# Designing a minibinder against a bacterial CBS domain-containing protein

The target is a CBS domain-containing protein from bacteria.

Target sequence: MLKVHHHMGRLTHSLTAGLGLAEALDRLHQSGLGGLPVLDEQKRLIGFLSEQDCIPSLLTGSYHCDTRTQVEDMMNRTPLSVGPDDSILELARQMADAKPKIYPVLQQGKVIGIISRRQVMQALNQQMKVCQQT

Starting binder sequence: SNEEIRQRYERLIEKFEEALAENADDDEARDAIDMMLFKAILAMYEYMSGEADDFDFDAYEAFLELYQ

Here is the predicted structure of the unmutated complex.
Amino acid sequence: MLKVHHHMGRLTHSLTAGLGLAEALDRLHQSGLGGLPVLDEQKRLIGFLSEQDCIPSLLTGSYHCDTRTQVEDMMNRTPLSVGPDDSILELARQMADAKPKIYPVLQQGKVIGIISRRQVMQALNQQMKVCQQT
Amino acid sequence: SNEEIRQRYERLIEKFEEALAENADDDEARDAIDMMLFKAILAMYEYMSGEADDFDFDAYEAFLELYQ
């Protein structure tokens, strides 16, 4: 009932390793998320890029007008992830302890979805409403 | 009573949502308020499920005073 796959969102935006900084920022903004998974051609998770990860390159790139910076130069190569059968409650506890706000959901090495702090909040609120009505 | 707790909690959540709206253009404030809202929701869930003995309304209400 309170498992990740019951509450996870569809992966509507993702990044590739060779994508340039400007295009990556456009996708981050379009997604409305503070970060996106970086995928290979088989949809396997190879990294994660947040808006915060882009800041050093934005400062350097603006100064030097360098357009060579790519997602793979900035990304976190060992991102945390969750499984579809993981507990929402345990994930909520991790999110409250200064862990990432967004997790890719992996099944057999492939990203099948994302789960955000907002979705975890909604799951907890929905469960509390059910308890109030019983 | 459980009804008084529920009503106070709903008012607390409304205040968090108001603070988020009032600080929408301040990324630092928004992040802080959003994180504290998340913690309040988790704490209430744990209280209602019996995993916590109490819910510290005063702490969350004091936090929100910083963002009036």

All structures and outcomes described here are computed predictions, and none comes from an experiment.

## 1. M35->W/M48->Y

The first mutant, M35->W/M48->Y, puts two aromatic side chains on the binder's helix 2 and ranks lower than the start. M35 only grazes target M95, A96 and R117, while W35 settles against R117. M48 lies against target M128 and Q132. Y48 keeps Q132 but trades M128 for C131, hydrogen bonding to its backbone.

Binder K39 also loses target A96. The new contacts apparently do not repay the lost ones, though neither substitution can be blamed alone. The starting sequence remains the working design.

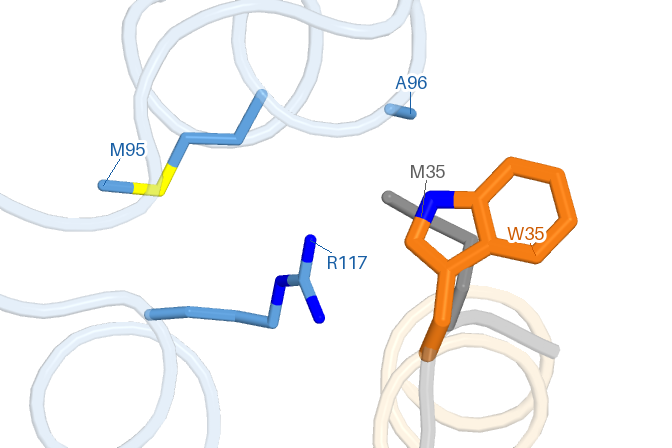
M35->W beside target M95, A96 and R117, with the old side chain in gray, the new one in orange and target residues in blue. Here and below, any dashes link polar atoms that lie close in one sampled model; only those that persist from model to model count as bonds in the text.

## 2. F38->L

With F38->L on helix 2, predicted affinity rises. The phenylalanine contacts target A92, M95, A96, R117, V120 and M121. Leucine keeps most of this largely hydrophobic patch but no longer reaches A92 or V120, and binder L42 loses target L124.

The gains are elsewhere: binder Y9 hydrogen bonds to target N125, binder D31 forms a salt bridge with target R117, and binder M35 rests on target M95. The smaller side chain probably lets the surrounding interface seat better. F38->L joins the working design.

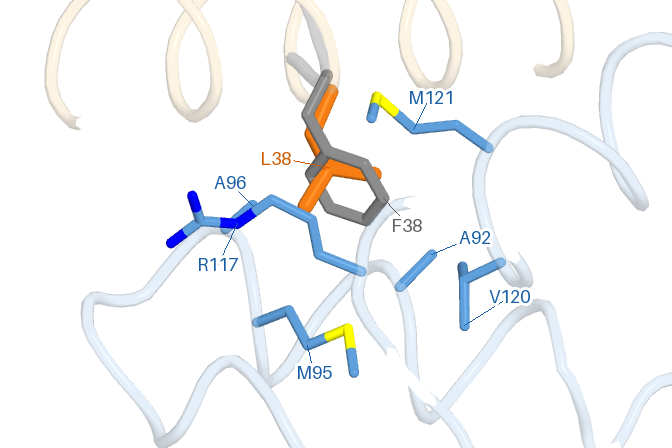
F38->L among target A92, M95, A96, R117, V120 and M121.

## 3. E51->L

E51->L, in a binder loop, is predicted to be harmless, ranking about level with the working design. The glutamate's salt bridge to target R93 gives way to a leucine that just brushes target L89 and R93, while binder L42 regains target L124.

This bridge seems dispensable, perhaps because binder E46 also pairs with that arginine, or because the regained packing compensates. The substitution is not kept.

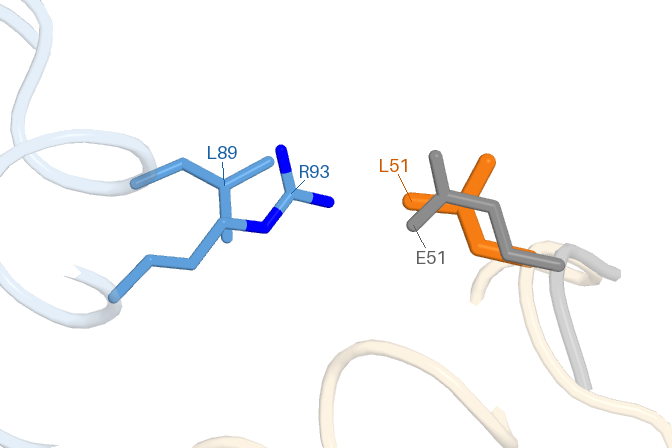
E51->L next to target L89 and R93.

## 4. Y45->F

Removing a hydroxyl from helix 2 with Y45->F leaves predicted affinity essentially unchanged. Both rings sit against target L2, L89, L124, Q127 and M128. On this mostly nonpolar surface, the ring appears to do the work and the hydroxyl adds little. The working design keeps Y45.

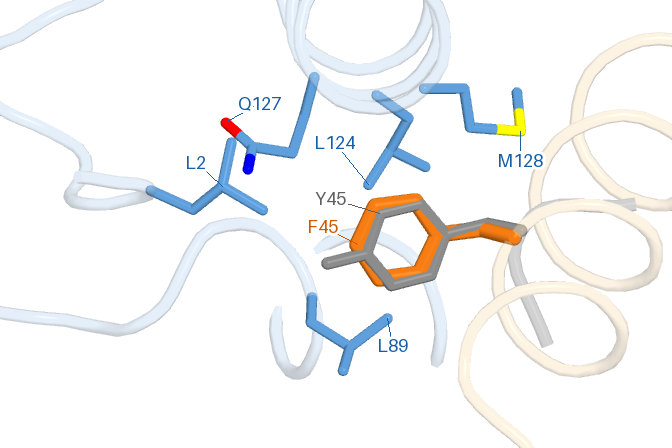
Y45->F with target L2, L89, L124, Q127 and M128.

## 5. Y9->F

The same exchange on helix 1, Y9->F, has a neutral predicted effect. Y9 hydrogen bonds to target N125 and leans on target M128, whereas F9 hardly reaches either. Binder I41 loses its contact with N125 as well.

The contacts do not explain why these losses cost nothing, but the result suggests that the Y9 hydrogen bond is not the main benefit of F38->L. Y9 stays.

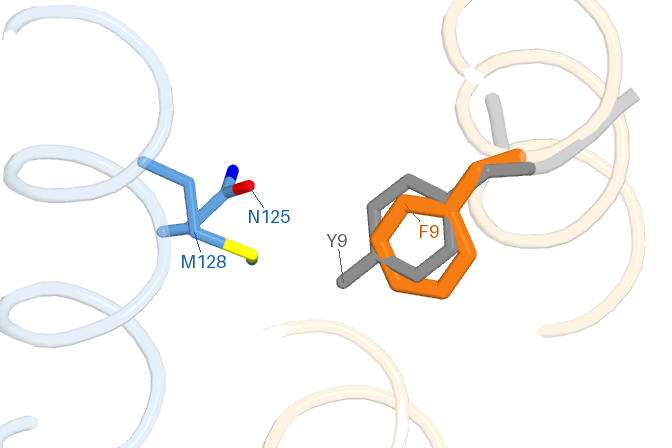
Y9->F near target N125 and M128.

## 6. M44->D

M44->D on helix 2 is predicted to impair binding severely. Methionine lies against target M128, which the short aspartate scarcely reaches. Binder Y9 also loses its hold on target N125 and M128, and binder L38 comes away from target A96.

A carboxylate is costly to strip of water beside a nonpolar side chain, and that mismatch plausibly unsettles the neighboring contacts. The working design retains M44.

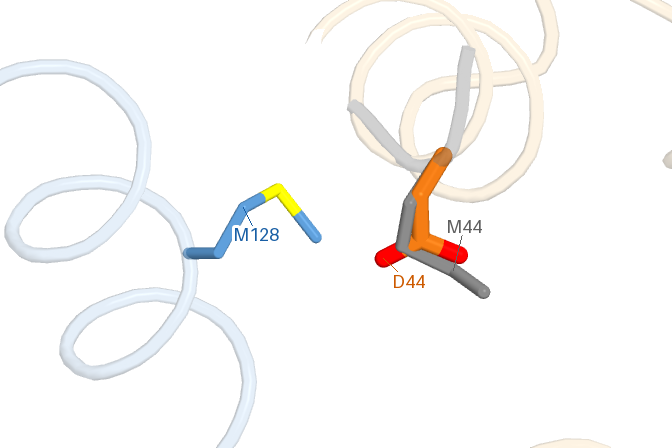
M44->D beside target M128.

## 7. R6->M/D31->E

The double mutant R6->M/D31->E ranks higher than the working design. On helix 1, M6 rests against target Q132 just as R6 does. On helix 2, E31 keeps the salt bridges that D31 makes with target K101 and R117. The only other change is that binder M48 loses target Q132.

The contacts offer no clear reason for the gain. The longer glutamate may reach the basic pair more comfortably, or removing an arginine may help near a positively charged site, but the two effects cannot be separated. Both substitutions join F38->L in the working design.

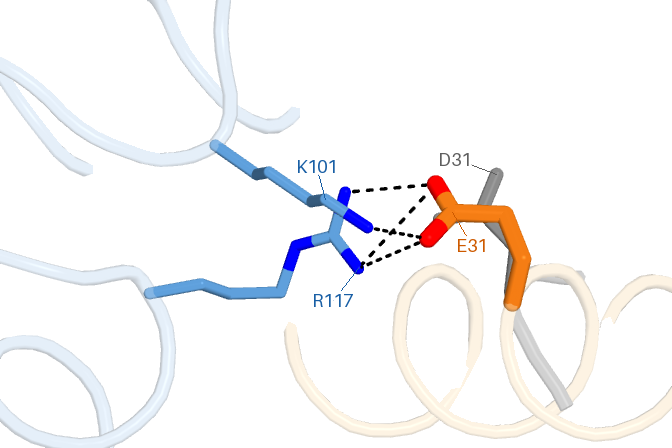
D31->E with target K101 and R117.

## 8. Y45->A/E51->K

Predicted affinity falls sharply with Y45->A/E51->K. Y45 covers target L89, L124, Q127 and M128, while alanine manages only a glancing contact with M128. In the loop, K51 replaces the salt bridge to target R93 with a nearby like charge.

Binder E10 gains a hydrogen bond to target Q132, but binder M6 loses that residue and binder Y9 loses target N125 and M128. Uncovered hydrophobic surface and charge repulsion could both contribute. Neither substitution is carried forward.

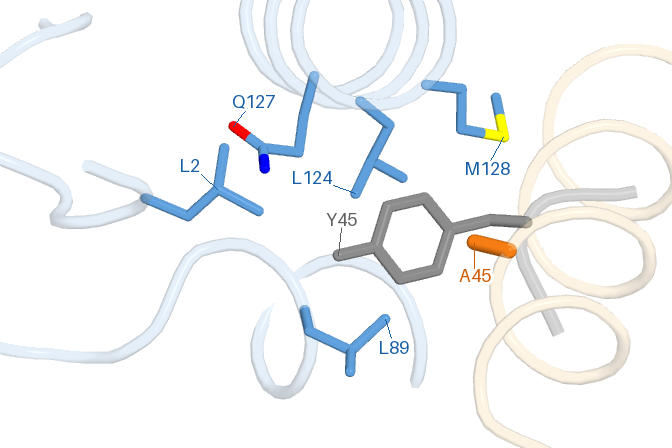
Y45->A among target L2, L89, L124, Q127 and M128.

## 9. Y45->K

Y45->K, made alone, is predicted to be very harmful. The ring that covers target L89, L124, Q127 and M128 is gone, and the mutant cannot be placed reliably on the target, so its new contacts are unknown.

Since phenylalanine alone is tolerated here, the likely requirement is a broad nonpolar face, which a flexible, charged lysine does not offer. Y45 remains.

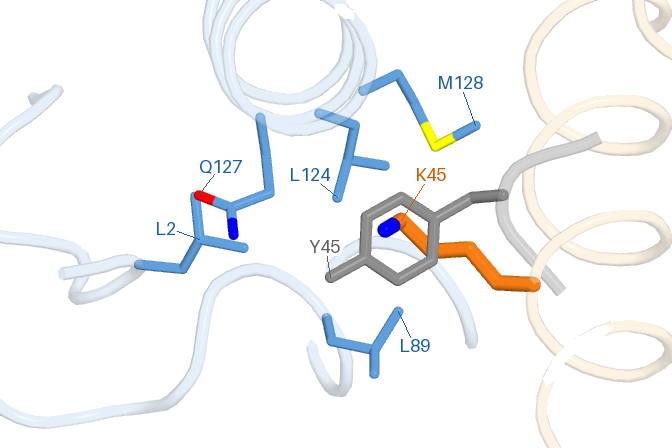
Y45->K with target L2, L89, L124, Q127 and M128.

## 10. L42->E

The predicted effect of L42->E, on helix 2, is strongly negative. Leucine nestles against target A92 and R93, and with glutamate no trustworthy bound arrangement emerges.

An acid next to an arginine can look attractive, but this position lies within the binder's hydrophobic stripe. Burying a charge there probably costs more than any pairing with target R93 returns. The working design keeps L42.

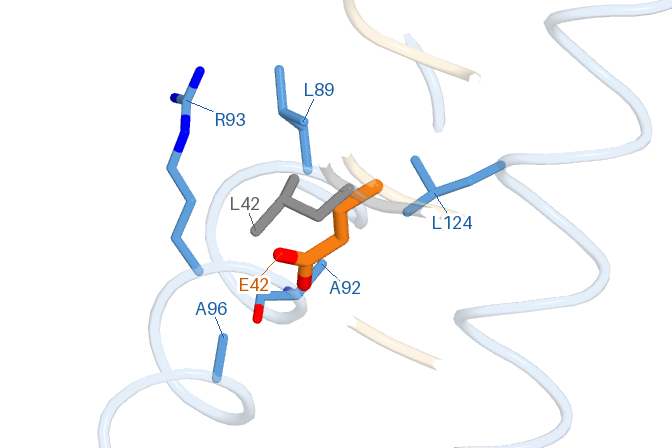
L42->E laid onto the working design's pose, with target L89, A92, R93, A96 and L124.

## 11. L38->Y/L42->I

L38->Y/L42->I changes adjacent turns of helix 2 and ranks far lower. Y38 keeps the leucine's contacts with target M95, A96, R117 and M121, adds A92 and V120, and hydrogen bonds to the A92 backbone. I42 holds target A92 but lets go of R93.

Farther away, binder E17 and D34 lose their salt bridges to target R118, and binder M35 loses target M95. The bulky ring may prop the interface open, although the beta-branched isoleucine could share the blame. Both are dropped.

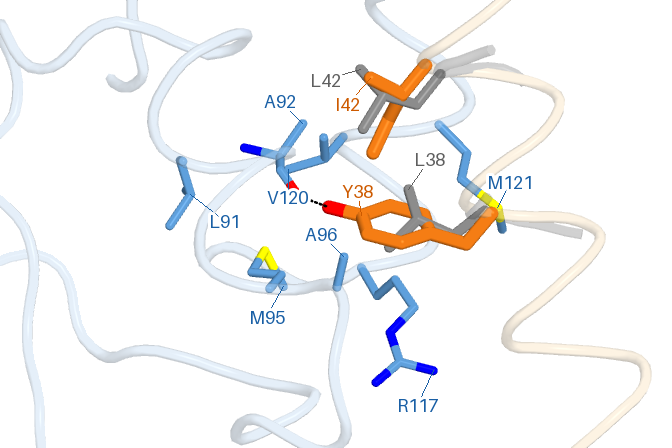
L38->Y/L42->I among target L91, A92, M95, A96, R117, V120 and M121.

## 12. L38->F

Restoring the original residue with L38->F makes predicted affinity fall steeply. Phenylalanine again adds target A92 and V120 to the patch that leucine touches. Meanwhile binder M6 parts from target Q132, and binder Y9 from target N125 and M128.

This mutant isolates position 38 and agrees with the second one. An aromatic ring makes more local contact, but seemingly at the expense of how the whole binder sits. L38 stays.

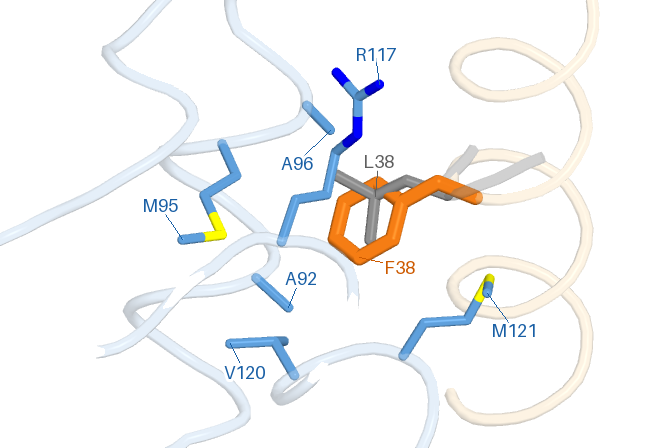
L38->F with target A92, M95, A96, R117, V120 and M121.

## 13. E17->M/E51->N

E17->M/E51->N is predicted to impair binding greatly. In the working design, E17 on helix 1 pairs with target R118, and E51 in the loop pairs with target R93. With both acids neutralized, the modelled complex is too uncertain to read.

The earlier tolerance of E51->L casts suspicion on the loss of E17. Still, asparagine may affect the loop differently, or losing both charges together may be what matters. The working design is unchanged.

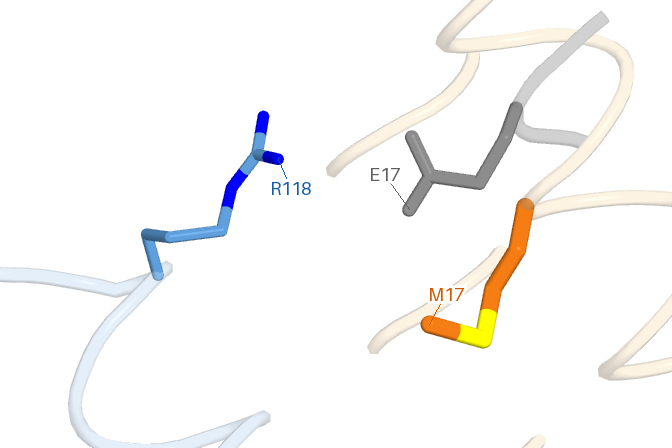
E17->M beside target R118.

## 14. L38->M/Y45->F

Combining L38->M/Y45->F has a large negative predicted effect. L38 normally sits against target M95, A96, R117 and M121, and Y45 against target L89, L124, Q127 and M128. The mutant gives no dependable structure of the complex to compare.

Y45->F alone is neutral in an earlier background, so methionine is the likelier culprit, perhaps because it lacks leucine's compact, branched shape. It is not tested alone, however. Neither substitution is adopted.

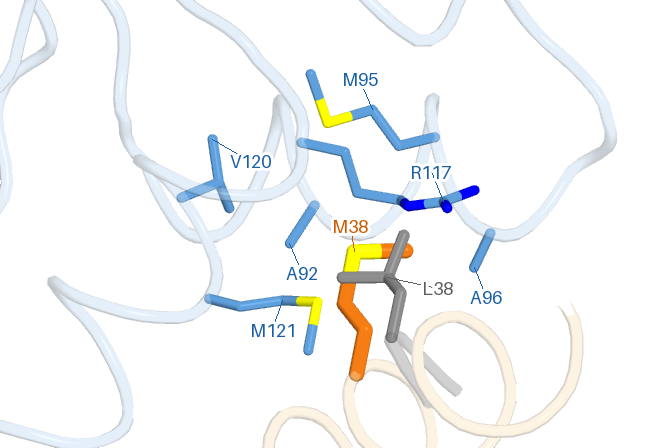
L38->M among target A92, M95, A96, R117, V120 and M121.

## 15. E31->K

The charge reversal E31->K on helix 2 ranks much lower. Glutamate bridges target K101 and R117, whereas lysine finds no lasting partner on the target.

Both aspartate and glutamate pair with these basic residues, so the simplest reading is that the site needs a negative charge and repels a positive one. E31 is retained.

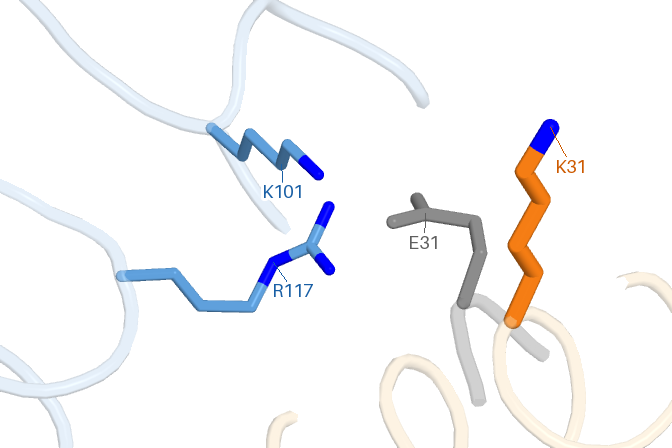
E31->K near target K101 and R117.

## 16. E17->Y/E46->D

With E17->Y/E46->D, predicted affinity falls. Y17 only skims target R118, where glutamate forms a salt bridge. On helix 2, D46 preserves the bridge that E46 makes to target R93.

The lost pairing with R118 is the visible change, and it fits the other mutant that removes E17, though a cost from the shorter acid at 46 cannot be excluded. The working design stays as it is.

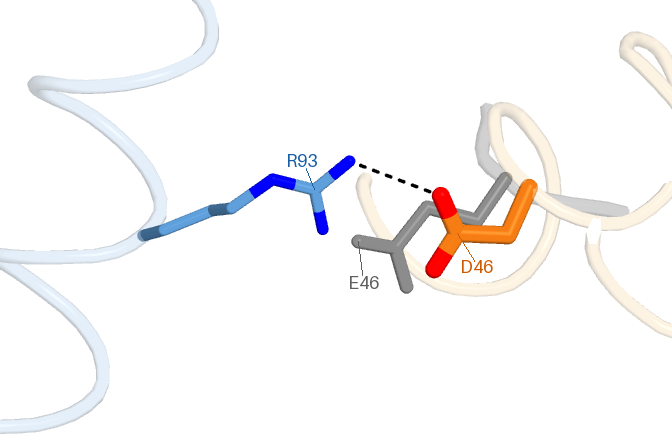
E46->D beside target R93.

## The final design and what the target wants

The best design is mutant 7, which carries R6->M/D31->E/F38->L relative to the start. It ranks far higher than the starting binder, and its interface is predicted with confidence.

Final binder sequence: SNEEIMQRYERLIEKFEEALAENADDDEAREAIDMMLLKAILAMYEYMSGEADDFDFDAYEAFLELYQ

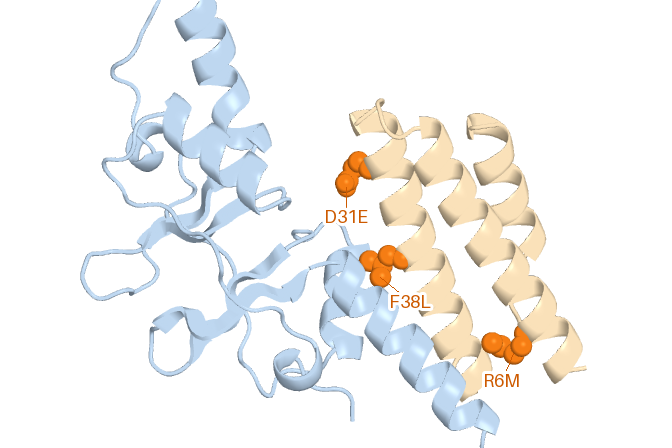
The whole final complex, with the target in pale blue, the binder in pale orange and side chains that differ from the start as orange spheres.

The predictions favor a hydrophobic stripe along binder helix 2, where L38, I41, L42, M44 and Y45 meet a target surface that includes L89, A92, M95, A96, M121, L124 and M128. Leucine is the best residue tried at 38, even though aromatic rings touch more of the target. Position 45 suits an aromatic ring, with or without the hydroxyl, and 42 and 44 do best left nonpolar.

Around that stripe, the predictions favor acids facing the target's basic residues: binder E31 with target K101 and R117, binder D34 with R117 and R118, binder E17 with R118, and binder E46 with R93. The evidence is most direct at 31, while that for 17 comes only from double mutants. The binder's E51 salt bridge and Y9 hydrogen bond each appear dispensable, and M6 is supported only in combination with E31.

The changes to avoid, by these predictions, are charges at binder positions 42, 44 or 45, a positive residue at 31, and aromatic bulk at 38.